# Editing a minibinder against a GspE N-terminal domain-containing protein

The target was a type II secretion system protein GspE N-terminal domain-containing protein from Spirochaetota.

Target sequence: MEELESEERIGQFLVKIGAVTQAQVEEILRIQDSRSDALFGIIAIEKGYINDEALKRYLDAKSRRGGGSEP

Starting binder: MSLQEAFREAMRGVPEREQLAAGTRFFLRTIRELERLLRERGGSMSPAERRRTRRTLRRARYLREFLRVLDRERNQ

Backbone model:
């Protein structure tokens, strides 16, 4: 079960929740391949593609079961 | 400088293997500094400045959690 595509999974999830467009995912993947060894999520943050509302939805979806952060 | 610009500057030249750790440290430091600012100077801030500071703090907390989830998914 080793998947080298965990970053594609993150990108697809972000599209599903409306955080980024498919075109933005493709651009990030190109940037990642061409000149930078940066992670997909890092590039998305640097480019400003992840807006606050989408980020809130993403985290709400991930933490709704467990509450997430420790004090 | 905006949170995004500060993040980009902090990540400049960081190799891929270190990016999650470096980003995490950046946001934890930012969170700590903003919490201190609100605690120590919140009473002397204008309402508008206080709202902007709280918004930035919330964004930093969200991005910190985003990196934590990202790290978990990459390591599994």
């Amino acid at each position: 079960m080793e998947e080298l595509e965990s970053e594609e999974r993150i990108g697809q999830f972000l599209v599903k929740i409306g955080a980024v467009t498919q075109a933005q995912v493709e651009e990030i993947l190109r940037i990642q391949d061409s000149r930078s060894d940066a992670l997909f999520g890092i590039i998305a943050i640097e480019k400003g593609y992840i807006n606050d509302e989408a980020l809130k939805r993403y985290l709400d979806a991930k933490s709704r079961r467990g509450g997430g952060s420790e004090p | 400088m905006s949170l995004q610009e500060a993040f980009r500057e902090a990540m400049r030249g960081v190799p891929e293997r270190e990016q999650l750790a470096a980003g995490t440290r950046f946001f934890l430091r930012t969170i700590r500094e903003l919490e201190r600012l609100l605690r120590e100077r919140g009473g002397s801030m204008s309402p508008a400045e206080r709202r902007r500071t709280r918004r930035t703090l919330r964004r930093a907390r969200y991005l910190r959690e985003f990196l934590r989830v990202l790290d978990r998914e990459r390591n599994q």

All structures and outcomes described here were computed, and none was measured in the laboratory.

## Trial 1: E16N

Binder E16, in helix 2, lay against target D37 and L39, close to the like charge of target E7. Replacing it with asparagine was predicted to weaken binding greatly, so the starting design remained the incumbent, or best design so far. The variant could not be placed reliably on the target. Removing a charge from such acidic surroundings might have seemed helpful, and there were no dependable contacts to explain the loss.

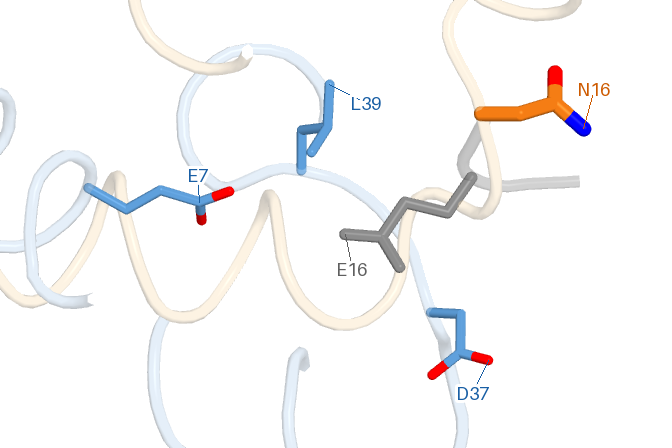
E16N laid onto the earlier design's pose, with the old side chain in gray, the new one in orange and target E7, D37 and L39 in blue. Each close-up shows one of several predicted models, with close polar atoms joined by dashes; the text counts only contacts that most of the models share.

## Trial 2: R74K

In helix 3, binder R74 formed a salt bridge with target E7 and touched target L39. With lysine in its place, predicted affinity was essentially unchanged, and the edit was not kept. K74 still touched L39 but lacked the salt bridge, suggesting that this charge pair contributed little.

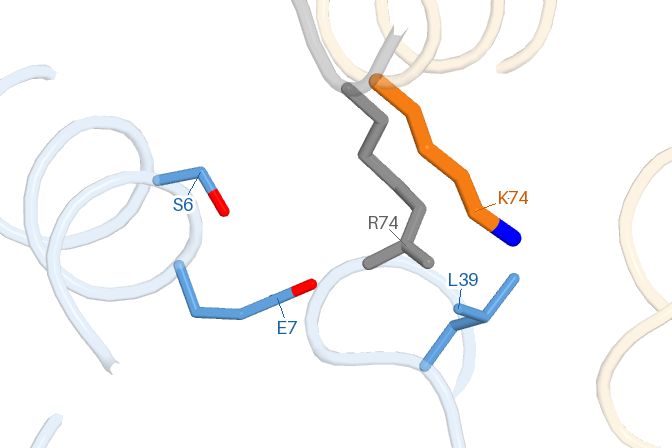
R74K beside target S6, E7 and L39.

## Trial 3: R59H

Binder R59, also in helix 3, rested against target D52 and formed a salt bridge with it. Predicted affinity rose with histidine, and this variant became the incumbent. H59 hydrogen-bonded to D52 and touched both it and target N51. Elsewhere, binder Y62, F66 and E73 gained packing contacts with target D52, I10 and K62, respectively. The compact ring may have let the helix settle more snugly while still giving the aspartate a polar partner.

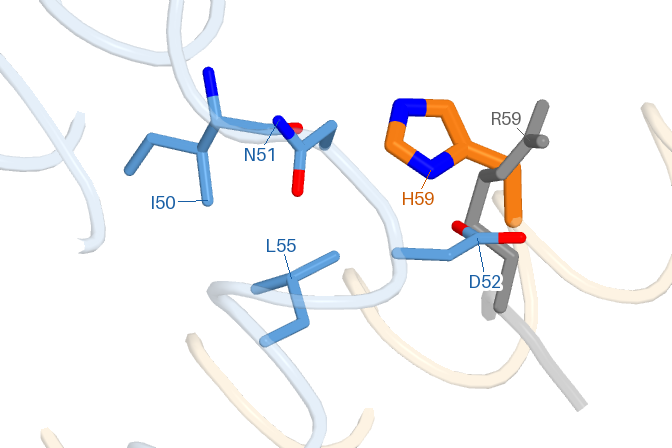
R59H with target I50, N51, D52 and L55.

## Trial 4: I31V

Binder I31, in helix 2, had no persistent contact with the target. Trimming it to valine brought a predicted gain, and the edit joined R59H in the incumbent. V31 made no lasting contact either, so the interface offered no explanation. The smaller side chain might have adjusted how the binder's own helices fitted together.

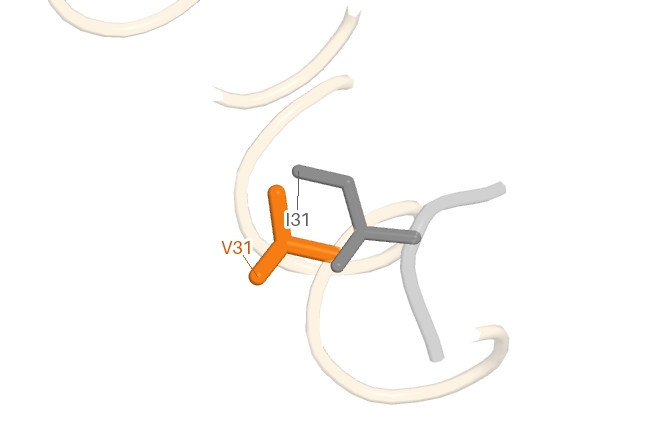
I31V, with no target residue near enough to be drawn.

## Trial 5: E16A

This edit put alanine in place of binder E16, which still touched target D37 and L39 and lay near target E7. Predicted affinity held about level, and the incumbent stayed. A16 touched only D37. Relief of charge repulsion may have offset the lost L39 contact, or neither mattered much. Since the glutamate was dispensable here, the earlier loss with asparagine probably did not come from removing the charge; asparagine's poorer fit to helices was one possible cause.

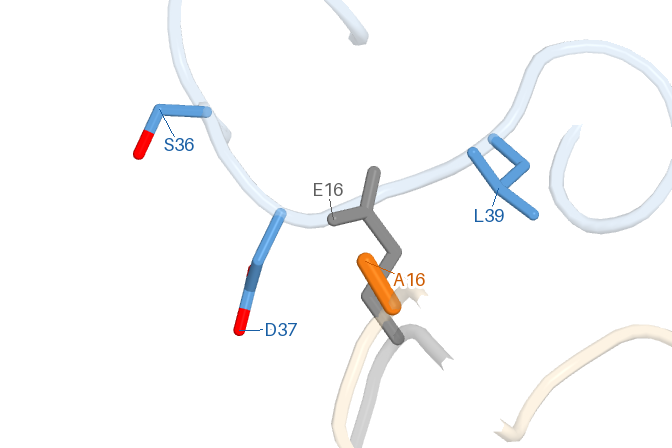
E16A near target S36, D37 and L39.

## Trial 6: F66R

Binder F66, in helix 3, sat among target G41, I45, I50, L55 and Y58. Predicted affinity fell sharply when it became arginine, and the edit was discarded. No trustworthy binding arrangement emerged for the variant. The phenyl ring had occupied a largely hydrophobic pocket, where a charged group would probably have had to shed water without finding a compensating partner.

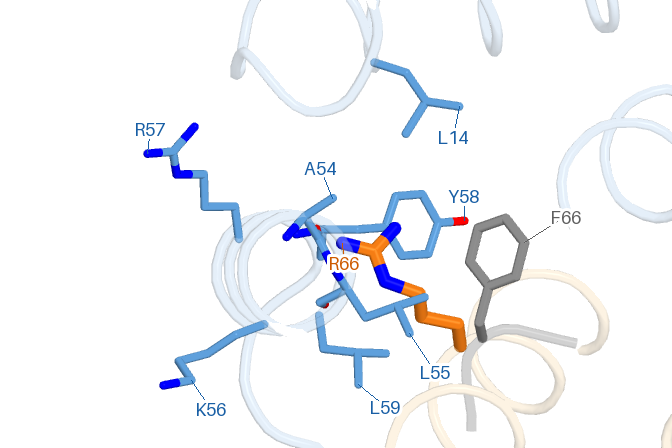
F66R laid onto the earlier design's pose, with target L14, A54, L55, K56, R57, Y58 and L59.

## Trial 7: L70I

One helical turn further on, binder L70 touched target I10. Its isomer isoleucine was predicted to weaken binding, so leucine stayed. I70 reached target L14 as well as I10, and binder L63, F66 and V69 gained contacts with target I50, L14 and F13, respectively. However, binder R58 lost its salt bridge to target D52, and binder H59 and Y62 parted from target N51 and L55. Branching next to the backbone may have shifted the helix, adding contacts at one end at the expense of more useful ones at the other.

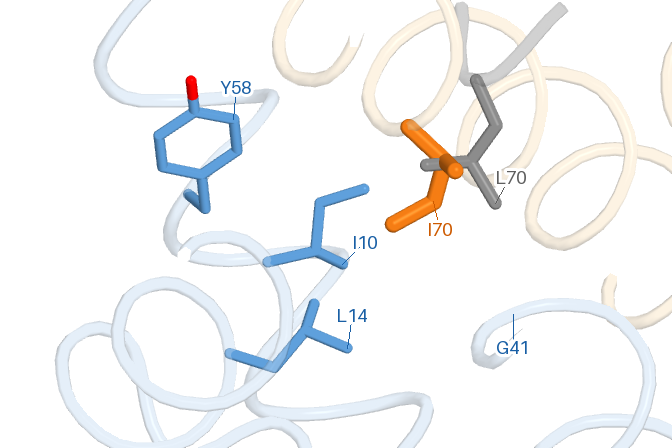
L70I among target I10, L14, G41 and Y58.

## Trial 8: E16A/R41E/Y62L

Alanine at binder position 16 was now combined with edits to R41, a helix 2 residue without regular target contact, and Y62, which lay in helix 3 against target D52, L55, K56 and L59. The combination made no appreciable difference to predicted affinity and was not carried forward. A16 touched target D37 and L39, as the glutamate had, and E41 stayed off the interface. L62 kept the tyrosine's partners except L59, while binder H59 lost its packing against D52. The aromatic ring appeared replaceable, although opposing effects could have cancelled.

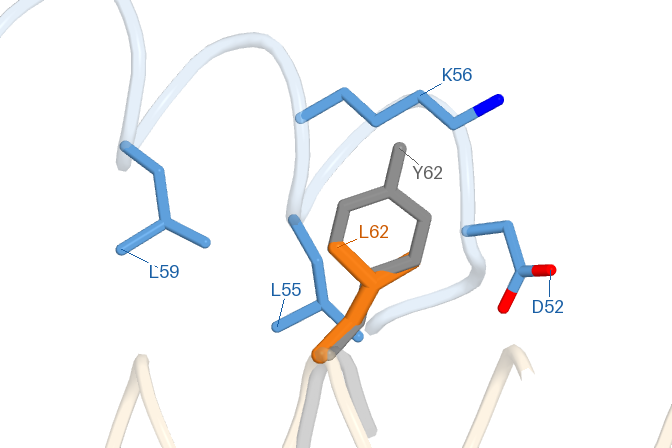
Y62L with target D52, L55, K56 and L59.

## Trial 9: E65Y

Binder E65, in helix 3, leaned on target L59. Tyrosine at this position caused a large predicted loss, and the incumbent was retained. Y65 touched the same leucine, so the contacts did not account for the result. The ring may have been too bulky for the site, or the glutamate's charge may have helped stabilize the binder's arginine-rich helix.

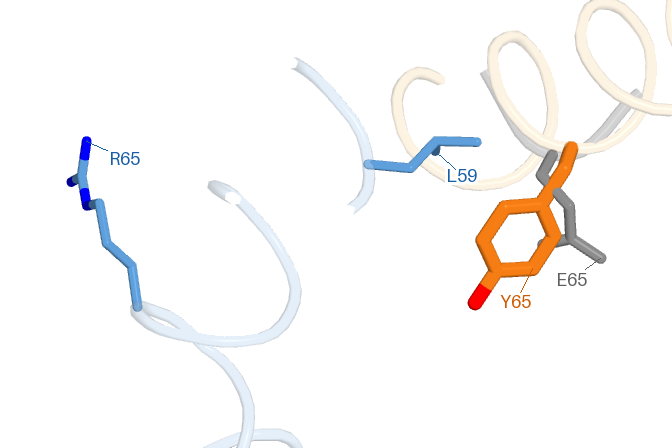
E65Y beside target L59 and R65.

## Trial 10: T24I/L34A/Y62L

Binder T24 and L34, both in helix 2, made no sustained target contact, whereas Y62 touched target D52, L55, K56 and L59. Editing the three together was predicted to strengthen binding, and all entered the incumbent. I24 and A34 remained outside the interface, and L62 again kept every partner but L59. Because Y62L had also appeared in a neutral combination, a change in the binder's internal packing around helix 2 was a plausible cause, but no variant isolated any of these edits.

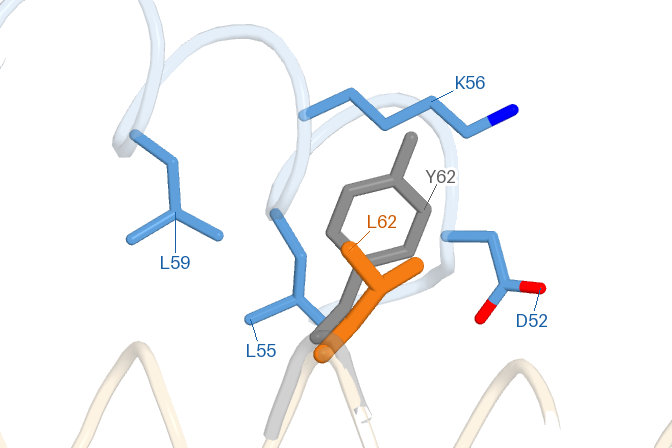
Y62L against target D52, L55, K56 and L59.

## Trial 11: S2T/E16A/R74Y

Binder S2 lay in a loop without stable target contact, E16 touched target D37 and L39, and R74 by now only grazed L39. Predicted affinity fell with the three edits, and none was kept. T2 stayed clear of the target, and A16 touched only D37. Y74 hydrogen-bonded to target E7 and lay against E7, I10 and L39, while binder F66 lost its contact with I10. The tyrosine may have competed with F66 for that residue, though the loss could not be assigned to one edit.

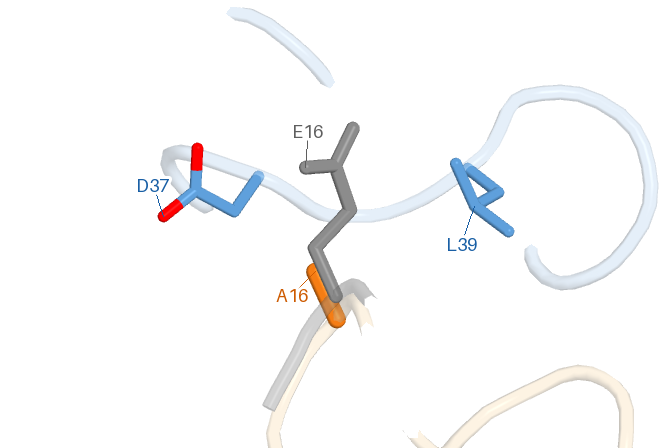
E16A beside target D37 and L39.

## Trial 12: R8L/V69N/R72F

Binder R8, in helix 1, touched target E46. In helix 3, V69 rested on target Y58 and K62, and R72 had no consistent target partner. The set was predicted to weaken binding severely and was dropped.

L8 kept the E46 contact and F72 found no lasting one, but N69 held only Y58. Binder F66 and E73 lost packing against target I10 and K62, respectively, and binder E16 again approached the like charge of target E7. A polar residue in valine's place may have loosened this end of the interface, although the other edits could have contributed.

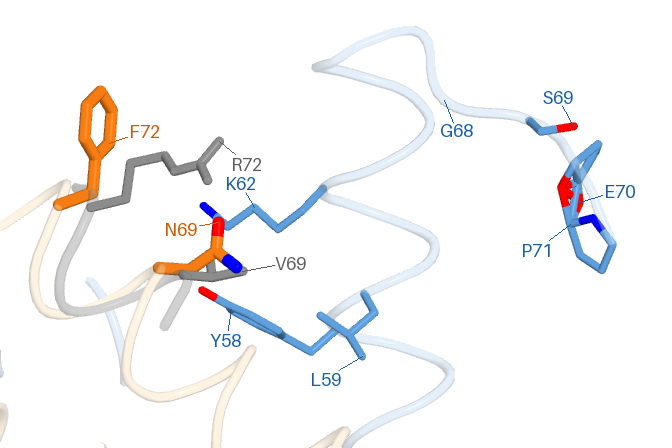
V69N and R72F with target Y58, L59, K62 and the stretch from G68 to P71.

## Trial 13: F7L

From helix 1, binder F7 covered target I42, I45 and E46. Leucine gave a predicted loss, leaving the incumbent in place. L7 retained I45 and E46 but no longer reached I42, which also lost its contact with binder Q19. Binder Q4 and L67 picked up target E46 and I42, respectively, while binder R8 came near the like charge of target R35. The broad aromatic ring probably covered this hydrophobic patch better than leucine could.

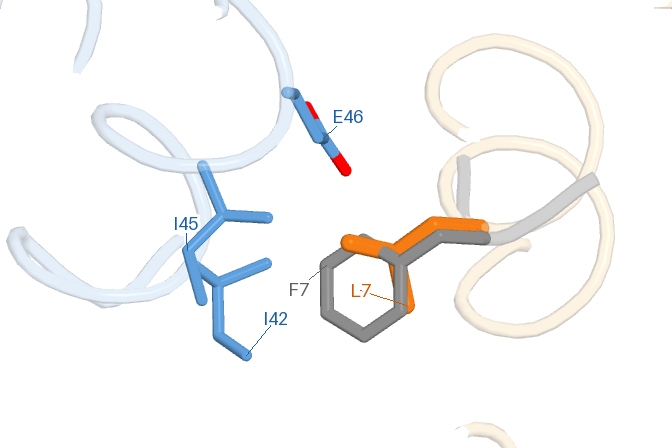
F7L against target I42, I45 and E46.

## Trial 14: E33R

Binder E33, in helix 2, had no enduring contact with the target. Reversing its charge left predicted affinity much as it was, and the edit was not adopted. R33 likewise found no target partner, so the position was probably too remote for its charge to matter.

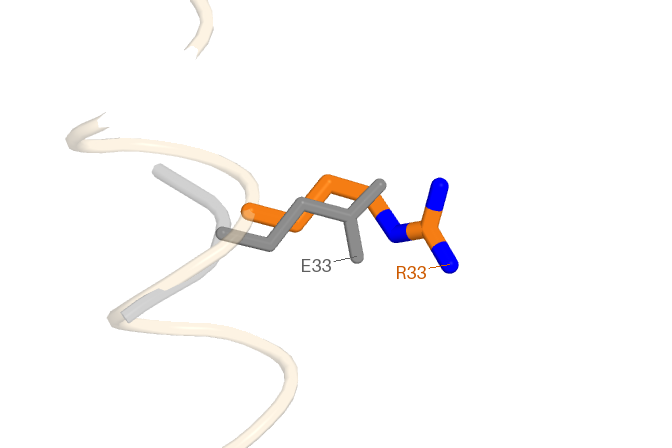
E33R, with no target residue within drawing range.

## Trial 15: Q4P

Near the start of helix 1, binder Q4 brushed target I45, E46 and G48. Proline produced neither a clear predicted gain nor a loss, and the incumbent stood. P4 settled against G48. Proline usually disrupts helices, but it was probably tolerated because residues in the first turn need not donate a backbone hydrogen bond.

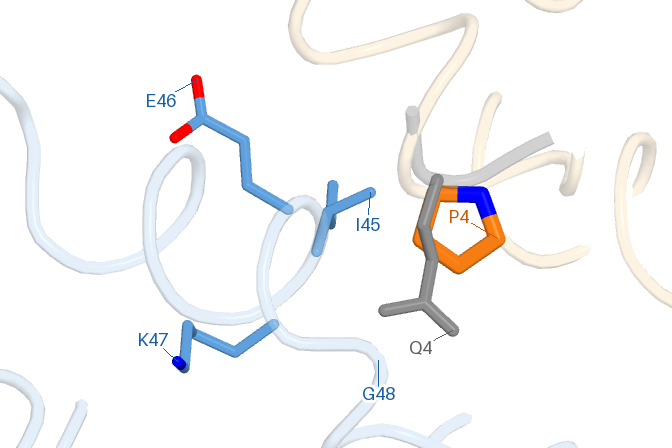
Q4P near target I45, E46, K47 and G48.

## Trial 16: F7N/E16D/R72E

Before these edits, binder F7 lay on target I42, I45 and E46, binder E16 touched target D37 and L39, and binder R72 had no regular target contact. Predicted affinity fell steeply, and the set was rejected. The variant's position on the target was too uncertain to define contacts. Losing the hydrophobic ring was a likely cause, consistent with F7L, but the other two edits were never tested alone.

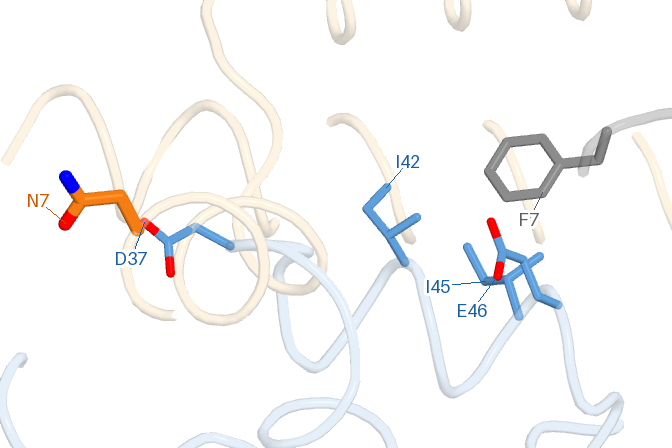
F7N laid onto the earlier design's pose, with target D37, I42, I45 and E46.

## The design with T24I/I31V/L34A/R59H/Y62L

The best design overall was the incumbent from trial 10. Its predicted affinity was far above that of the starting binder, and its interface was modelled with confidence.

Final binder: MSLQEAFREAMRGVPEREQLAAGIRFFLRTVREAERLLRERGGSMSPAERRRTRRTLRHARLLREFLRVLDRERNQ

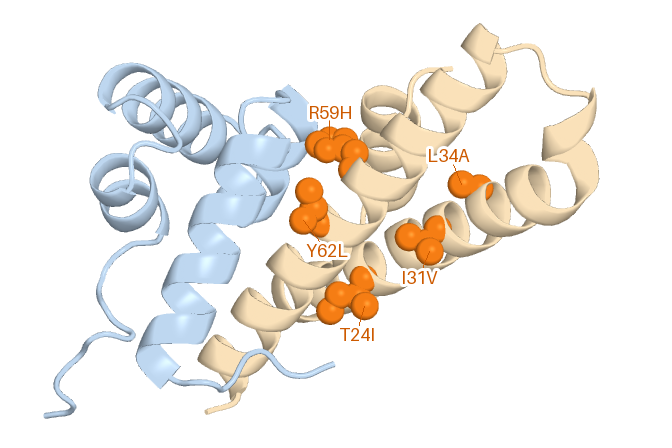
The whole final complex, with the target in pale blue, the binder in pale orange and the side chains changed by T24I/I31V/L34A/R59H/Y62L as orange spheres.

## What the target wanted from a binder

The predictions favored a hydrophobic center built around two binder phenylalanines: F66 among target I10, G41, I45, I50, L55 and Y58, and F7 over target I42, I45 and E46. Binder M11, L20, F27, L63, L67, V69 and L70 extended this nonpolar surface, and position 62 accepted leucine or tyrosine.

At the rim, the predictions favored histidine over arginine at binder position 59, hydrogen-bonded to target D52. Binder R58 and E73 formed salt bridges with target D52 and K62, and binder Q19 hydrogen-bonded to the backbone of target L39, though these three were never edited. Away from the interface, valine was preferred to isoleucine at binder position 31.

The binder edits to avoid, by these predictions, were arginine at 66, a smaller side chain at 7, isoleucine at 70, tyrosine at 65 and asparagine at 16, with a polar residue at 69 also suspect. Extra contacts were no guarantee of a predicted gain when existing ones were lost along the way.